A nanobody against Campylobacter thiosulfate sulfurtransferase

The surface that this nanobody covers on Campylobacter thiosulfate sulfurtransferase includes a helix bearing both nonpolar and polar side chains, a neighboring strand, nearby loops and the end of the chain.

Target sequence: MNIPNNHIVDIRRPSEWMEFGVLEGSKLITFENLNGKINPMFLPLIEQNFKKDDEIVLMCHTALRSKAAMKFLQEKGYSNVKDIKGGAYYFEKMGAKFMPYSGE

Starting nanobody: QWQLVESGGGLVQAGGSLRLSCTASGFTFSENLMGWYRQTAGNEREWVAFIIASGRTYYADSVKGRFTISRDNAKNTVYLQMNSLKPEDTAVYYCAATWGRPYRLSWGQGTPVTVSS

Structure prediction before any mutation:
């Protein structure tokens, strides 16, 4: 799969970014906070960065979170949302470079 | 160095209205997500409203239909028009702006709002 990094939305939590690193050029927008609530910035930041028919590729450690975010965006009219099985592991296996994240 | 400065808070009777303002200084936020949060004693800050660069608005369920966020990019100012105020709206209201990667929130000093019954 040949996906430009700026189409990738990393929906993990900041603690996961710090632990595992991030893809350079990806959008870092948490979908679900630790308390289980949807991050109120998620939809506004998606809309600020993407049109309704733009390709959006969701990256997460778990299929559960990425499928929930995909359903959420589809209900808001986003027609080209994709979920990558394996998440970060898929991109690492395909040779993508993960960069350290400091939380700043 | 840029700052966010809130104003317009105060005391108001239930059912009344207030208009909050937040002015950015030292930088233009016309391309940034701007918003409002509020905080009561002993609790975390609660999201209230966002407005994105295109002007589209987003509201917490507890304020939909009563509060309106707007922006005036020429004045580097975001507003929160609060109508039909309830005692549970009593809080310190904070202006917020996003910037950077990841999208960080910068905060103002807060403006207290008290709604008496």
């Amino acid at each position: 799969m040949n996906i430009p990094n700026n189409h990738i939305v990393d929906i993990r939590r900041p603690s996961e970014w710090m632990e595992f690193g991030v893809l350079e050029g990806s959008k870092l927008i948490t979908f679900e906070n630790l308390n289980g609530k949807i991050n109120p910035m998620f939809l506004p930041l998606i809309e600020q960065n993407f049109k309704k028919d733009d390709e959006i590729v969701l990256m997460c450690h778990t299929a559960l979170r990425s499928k929930a975010a995909m359903k959420f965006l589809q209900e808001k009219g986003y027609s080209n949302v994709k979920d990558i099985k394996g998440g970060a592991y898929y991109f690492e296996k395909m040779g993508a470079k993960f960069m350290p994240y400091s939380g700043e | 160095q840029w700052q966010l400065v809130e104003s317009g808070g105060g005391l108001v009777q239930a059912g009344g209205s207030l208009r909050l303002s937040c002015t950015a200084s030292g930088f233009t936020f016309s391309e940034n997500l701007m918003g409002w949060y509020r905080q009561t004693a002993g609790n975390e800050r609660e999201w209230v409203a966002f407005i994105i660069a295109s002007g589209r608005t987003y509201y917490a369920d507890s304020v939909k239909g009563r509060f309106t966020i707007s922006r005036d990019n020429a004045k580097n100012t975001v507003y929160l028009q609060m109508n039909s105020l309830k005692p549970e709206d009593t809080a310190v209201y904070y202006c917020a702006a996003t910037w950077g990667r990841p999208y960080r929130l910068s905060w103002g000093q807060g403006t207290p709002v008290t709604v008496s019954s």

All structures and effects on binding described here come from calculation, not experiment. Residues are numbered sequentially along each chain, not by an antibody scheme. Each mutant changes the nanobody and is compared with the template, meaning the best design so far.

What does aspartate in place of Asn32, in CDR1, do?

Result: The change is predicted to be neutral and is not kept. Both side chains only graze the target's Gln48, so the added negative charge probably has little to interact with.

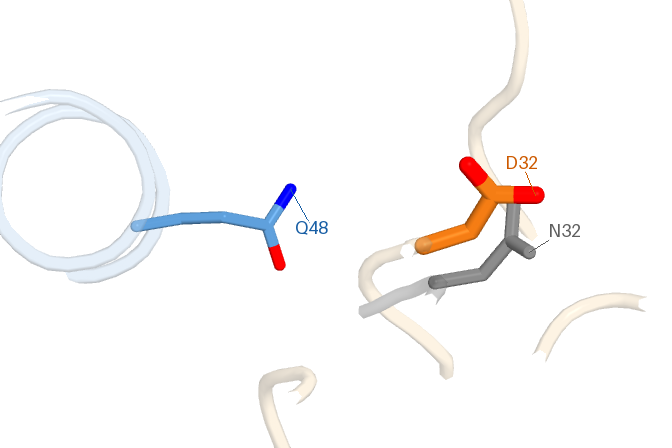
Aspartate (orange) in place of Asn32 (gray), with the target's Gln48 in blue. Each close-up shows one of several predicted models, with close polar atoms joined by dashes; a bond that most other predictions lack is treated as absent in the text.

How does alanine in place of Arg101, in CDR3, fare?

Result: The mutant ranks about level with the template, which stays. Arginine hydrogen-bonds to the backbone of target Leu23 and to both backbone and side chain of target Ser26, and it rests against target Leu28. Alanine keeps no lasting contact. These polar bonds may gain little over the bonds that the same groups could make with water.

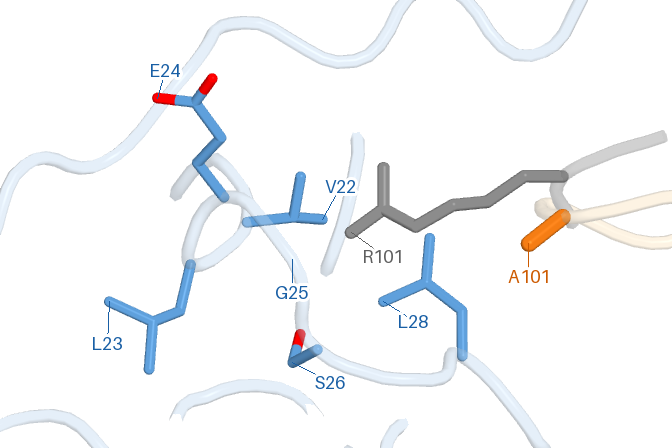
Alanine in place of Arg101, with target residues Val22 through Ser26 and Leu28.

What follows from serine in place of Arg56, in CDR2?

Result: This change is predicted to be beneficial, and the mutant becomes the template. Arginine lies against the target's Glu47 and forms a salt bridge with it, whereas serine makes a hydrogen bond to the same residue. An exposed salt bridge is often worth little, and a short side chain may engage the glutamate while giving up less freedom of movement.

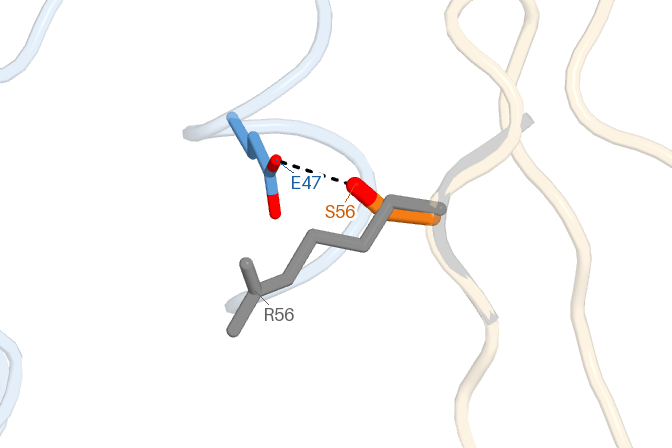
Serine in place of Arg56, with target Glu47.

With Ser56 carried forward, what is the effect of serine in place of Ala53, also in CDR2?

Result: The calculation has no real preference, so alanine stays. Either residue hydrogen-bonds to target Gln48 through its own backbone, an interaction that needs no side-chain hydroxyl.

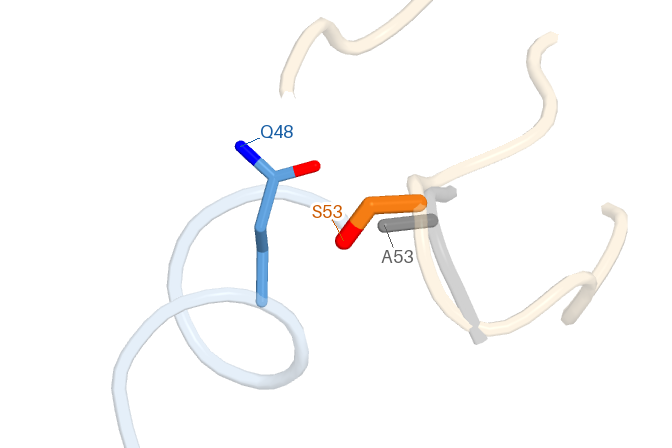
Serine in place of Ala53, with target Gln48.

How does isoleucine in place of Met34, in CDR1, compare?

Result: It ranks about the same and is set aside. Neither side chain makes a persistent contact with the target. The binder's Phe50 loses its contact with target Pro44, at no apparent cost.

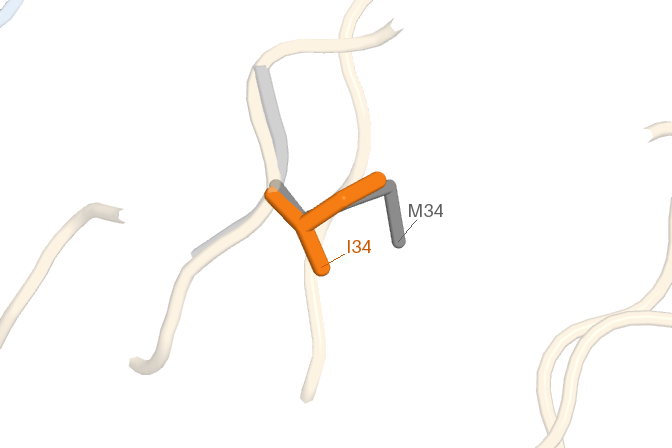
Isoleucine in place of Met34, with no target residue near enough to show.

What happens with threonine in place of Arg104, in CDR3?

Result: The change is expected neither to help nor to hurt, and the template stands. Arginine leans on the target's last residue, Glu104, and hydrogen-bonds to its backbone. Threonine gives up both interactions, and the bond from binder Ala53 to target Gln48 also disappears, which suggests that all of these are dispensable.

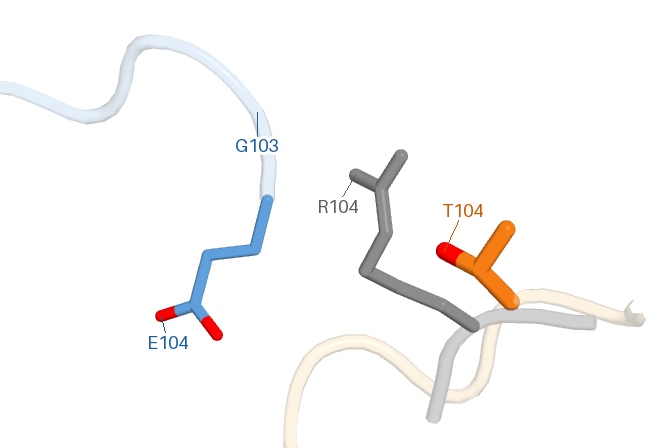
Threonine in place of Arg104, with target Gly103 and Glu104.

Where does lysine in place of Tyr58, in CDR2, rank?

Result: It ranks far lower and is dropped. Tyrosine covers Leu43 and Pro44 on the target helix and hydrogen-bonds to target Glu47. The mutant cannot be placed reliably on the target, so its contacts are unknown. Although lysine could in principle pair with the glutamate, a flexible charged chain is probably a poor substitute for a ring over nonpolar surface.

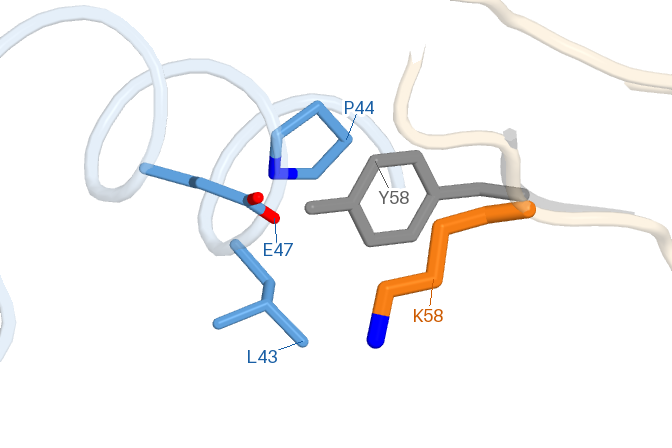
Lysine in place of Tyr58, overlaid on the template's pose, with target Leu43, Pro44 and Glu47.

What does tyrosine in place of Phe50, in CDR2, do?

Result: The change is computed to be unfavorable, so phenylalanine remains. Both rings sit against the target's Pro40, Met41 and Pro44, and the contacts therefore do not explain the difference. One possibility is that the added hydroxyl loses contact with water in this nonpolar patch without finding a new partner.

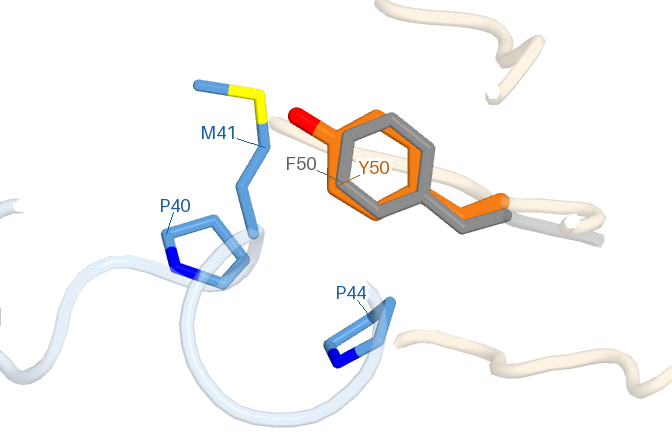
Tyrosine in place of Phe50, with target Pro40, Met41 and Pro44.

How does asparagine in place of Arg104, in CDR3, fare?

Result: This mutant is predicted to be neutral and is not adopted. Asparagine retains the hydrogen bond to the backbone of target Glu104 but no longer lies against that residue. Together with the threonine mutant, it suggests that this position needs neither length nor positive charge.

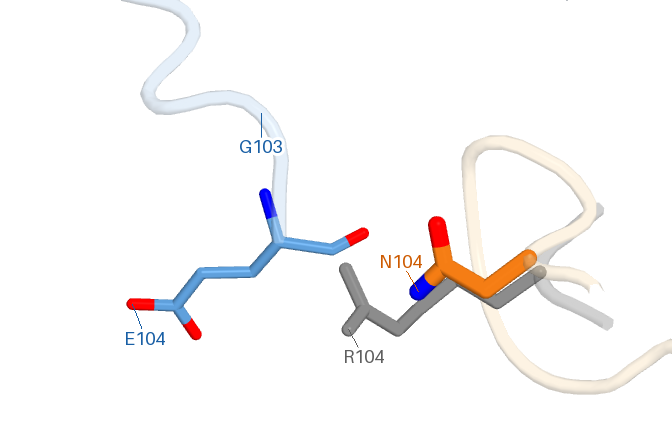
Asparagine in place of Arg104, with target Gly103 and Glu104.

What is the effect of serine in place of Leu33, in CDR1?

Result: Serine is predicted to be strongly deleterious, and leucine stays. Leucine nestles against Pro44 and Leu45 of the target helix, while the mutant yields no trustworthy arrangement of the complex. A small polar side chain would probably leave this nonpolar surface poorly covered.

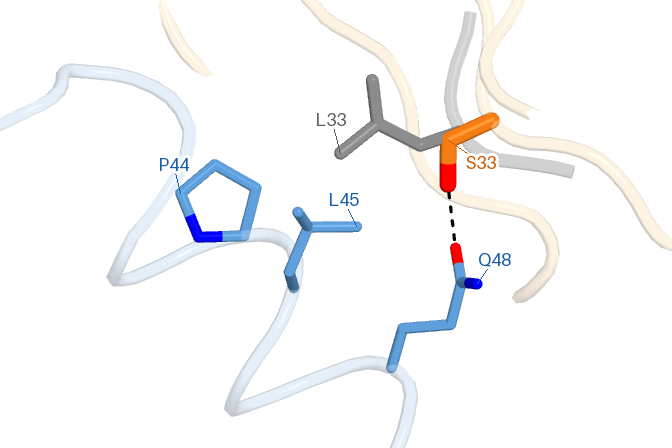
Serine in place of Leu33, with target Pro44, Leu45 and Gln48.

What about isoleucine in place of Leu33?

Result: The two rank about equally, leaving the template unchanged. Isoleucine keeps the contacts with target Pro44 and Leu45 and also reaches target Met41 and Gln48. The backbone of binder Glu31 gains a hydrogen bond to that glutamine, while binder Leu105 loses touch with the methionine. Set beside serine, this suggests that nonpolar bulk matters more here than exact shape.

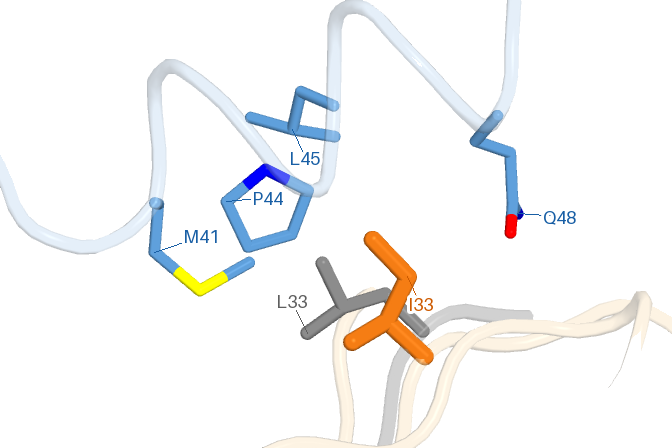
Isoleucine in place of Leu33, with target Met41, Pro44, Leu45 and Gln48.

What does aspartate in place of Asn32 do now that the template carries Ser56?

Result: It is again computed to be neutral and is not kept. Either residue merely brushes target Gln48. The backbone bond from binder Ala53 to that glutamine is lost without an evident penalty.

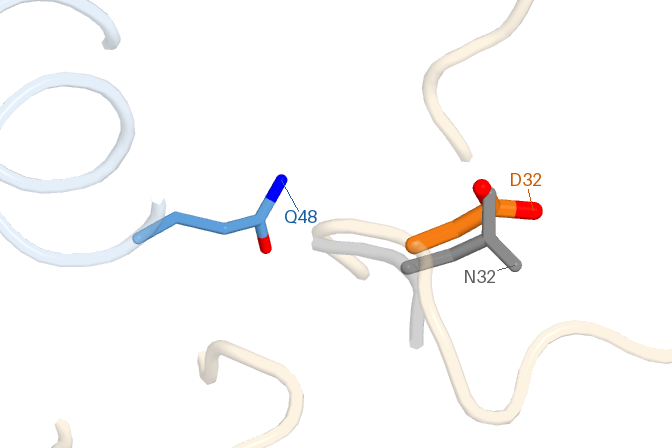
Aspartate in place of Asn32, with target Gln48.

How does leucine in place of Pro102, in CDR3, compare?

Result: Leucine is neither favored nor disfavored by the calculation, so the template is unchanged. Proline rests on the target's Trp17, Leu28 and Tyr101. Leucine exchanges the tryptophan contact for contacts with target Gly103 and Glu104. Binder Arg101 also comes away from target Leu28, and binder Ala53 loses its bond to target Gln48. The particular fit of the proline ring appears unnecessary.

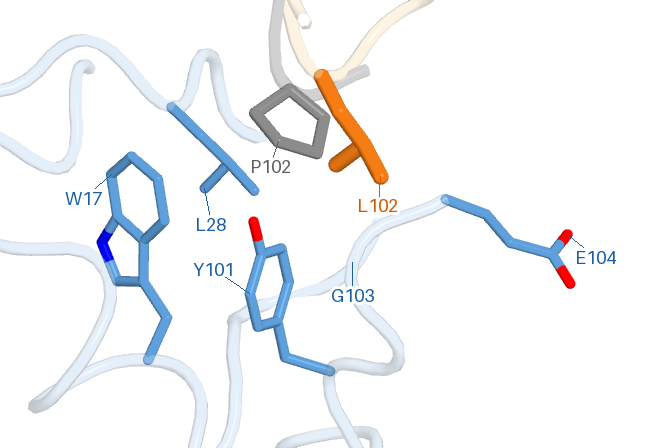
Leucine in place of Pro102, with target Trp17, Leu28, Tyr101, Gly103 and Glu104.

What follows from lysine in place of Ile52, in CDR2?

Result: The change is expected to hurt greatly and is discarded. In the template, isoleucine lies against target Pro44 and Glu47. With lysine, the calculation finds no dependable placement for the nanobody. Losing a compact nonpolar group and bringing a charge against the helix probably costs more than the nearby glutamate could repay.

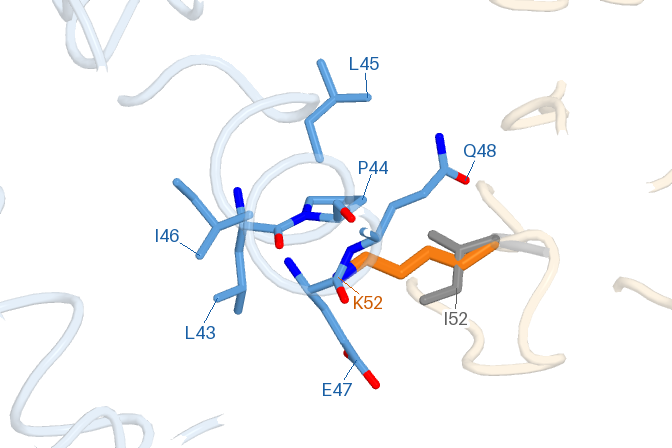
Lysine in place of Ile52, overlaid on the template's pose, with target residues Leu43 through Gln48.

Where does arginine in place of Tyr103, in CDR3, rank?

Result: It ranks lower, and tyrosine is retained. Tyrosine spans Ile29 on the target's strand and Leu45 on its helix, and it hydrogen-bonds to target Asn49. Arginine keeps only the Leu45 contact. A ring with a polar tip seems to suit this mixed surface better than a long charged chain does.

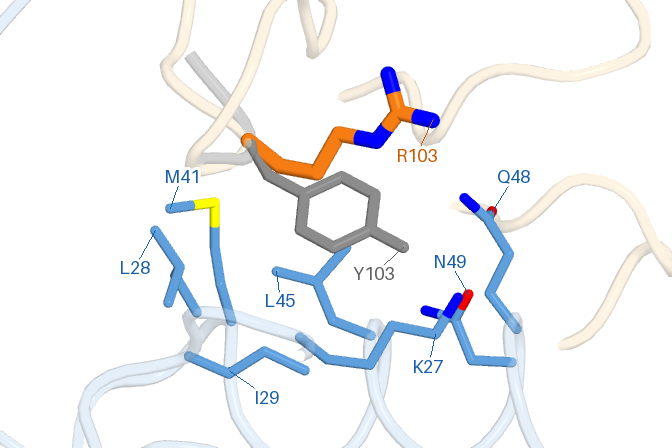
Arginine in place of Tyr103, with target residues including Ile29, Leu45 and Asn49.

What happens with glutamine in place of Glu31, in CDR1?

Result: The predicted effect is neutral, and glutamate stays. Both residues make only glancing contact with target Gln48, so charge at this edge of the interface seems to matter little.

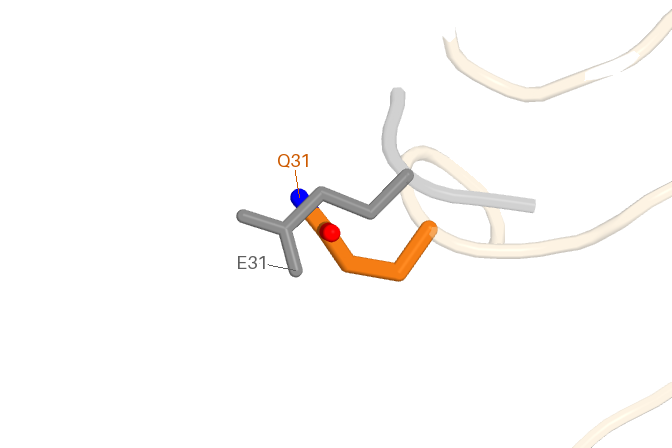
Glutamine in place of Glu31, with no target residue near enough to show.

What does asparagine in place of Tyr58, in CDR2, do?

Result: It is strongly disfavored by the calculation and is not carried forward. Like tyrosine, asparagine touches target Pro44 and hydrogen-bonds to target Glu47, but it does not reach target Leu43. The hydrogen bond alone is evidently not enough. As with lysine at this position, the likely loss is the broad nonpolar face of the ring.

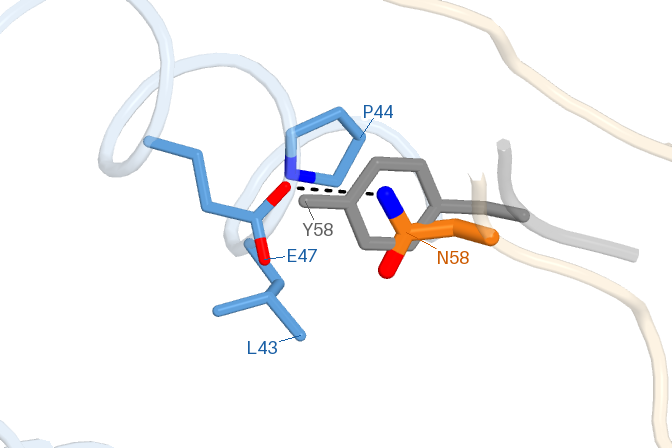
Asparagine in place of Tyr58, with target Leu43, Pro44 and Glu47.

How does glycine in place of Pro102, in CDR3, fare?

Result: The change is computed to be favorable, and this mutant becomes the template. Glycine only skims the target's Trp17, Leu28 and Tyr101, on which proline rests. Binder Leu33 and Phe50 also lose contact with target Pro44, and binder Ala53 loses its bond to target Gln48. The contacts do not account for the gain. Glycine may let the loop adopt a backbone shape that is difficult for both proline and leucine.

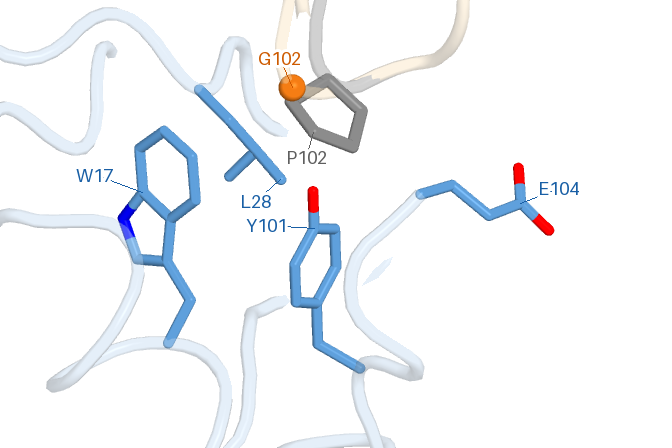
Glycine in place of Pro102, with target Trp17, Leu28, Tyr101 and Glu104.

The best design overall carries serine in place of Arg56 and glycine in place of Pro102. It ranks far higher than the starting nanobody, and its interface is predicted with confidence.

Final nanobody: QWQLVESGGGLVQAGGSLRLSCTASGFTFSENLMGWYRQTAGNEREWVAFIIASGSTYYADSVKGRFTISRDNAKNTVYLQMNSLKPEDTAVYYCAATWGRGYRLSWGQGTPVTVSS

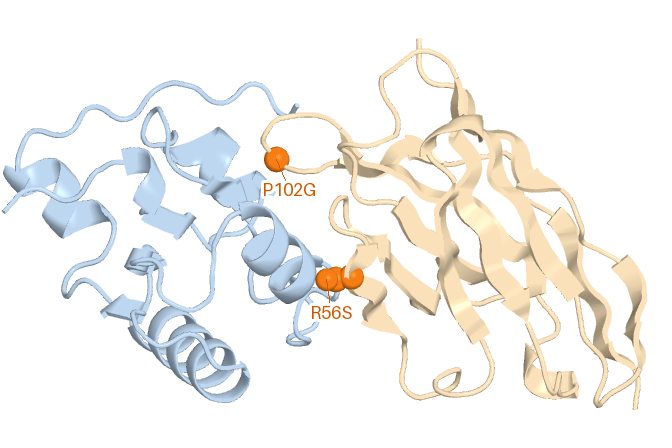
The whole final complex, with the target pale blue, the nanobody pale orange and the changed side chains as orange spheres.

Against this target, the predictions favor a binder that covers the helix around target Met41, Leu43, Pro44 and Leu45 with nonpolar side chains. On the nanobody, that means leucine or isoleucine at 33, phenylalanine at 50 and isoleucine at 52. Tyrosines at 58 and 103 combine ring contacts with hydrogen bonds to target Glu47 and Asn49, respectively. Around these positions, the calculation prefers a short hydrogen-bonding serine at 56 and glycine at 102.

Binder positions 31, 32, 34, 53, 101 and 104 tolerate the changes tried, even where modelled hydrogen bonds disappear. The predictions argue against a positive charge at 52, 58 or 103, a small polar residue at 33 or 58, and an added hydroxyl on the ring at 50.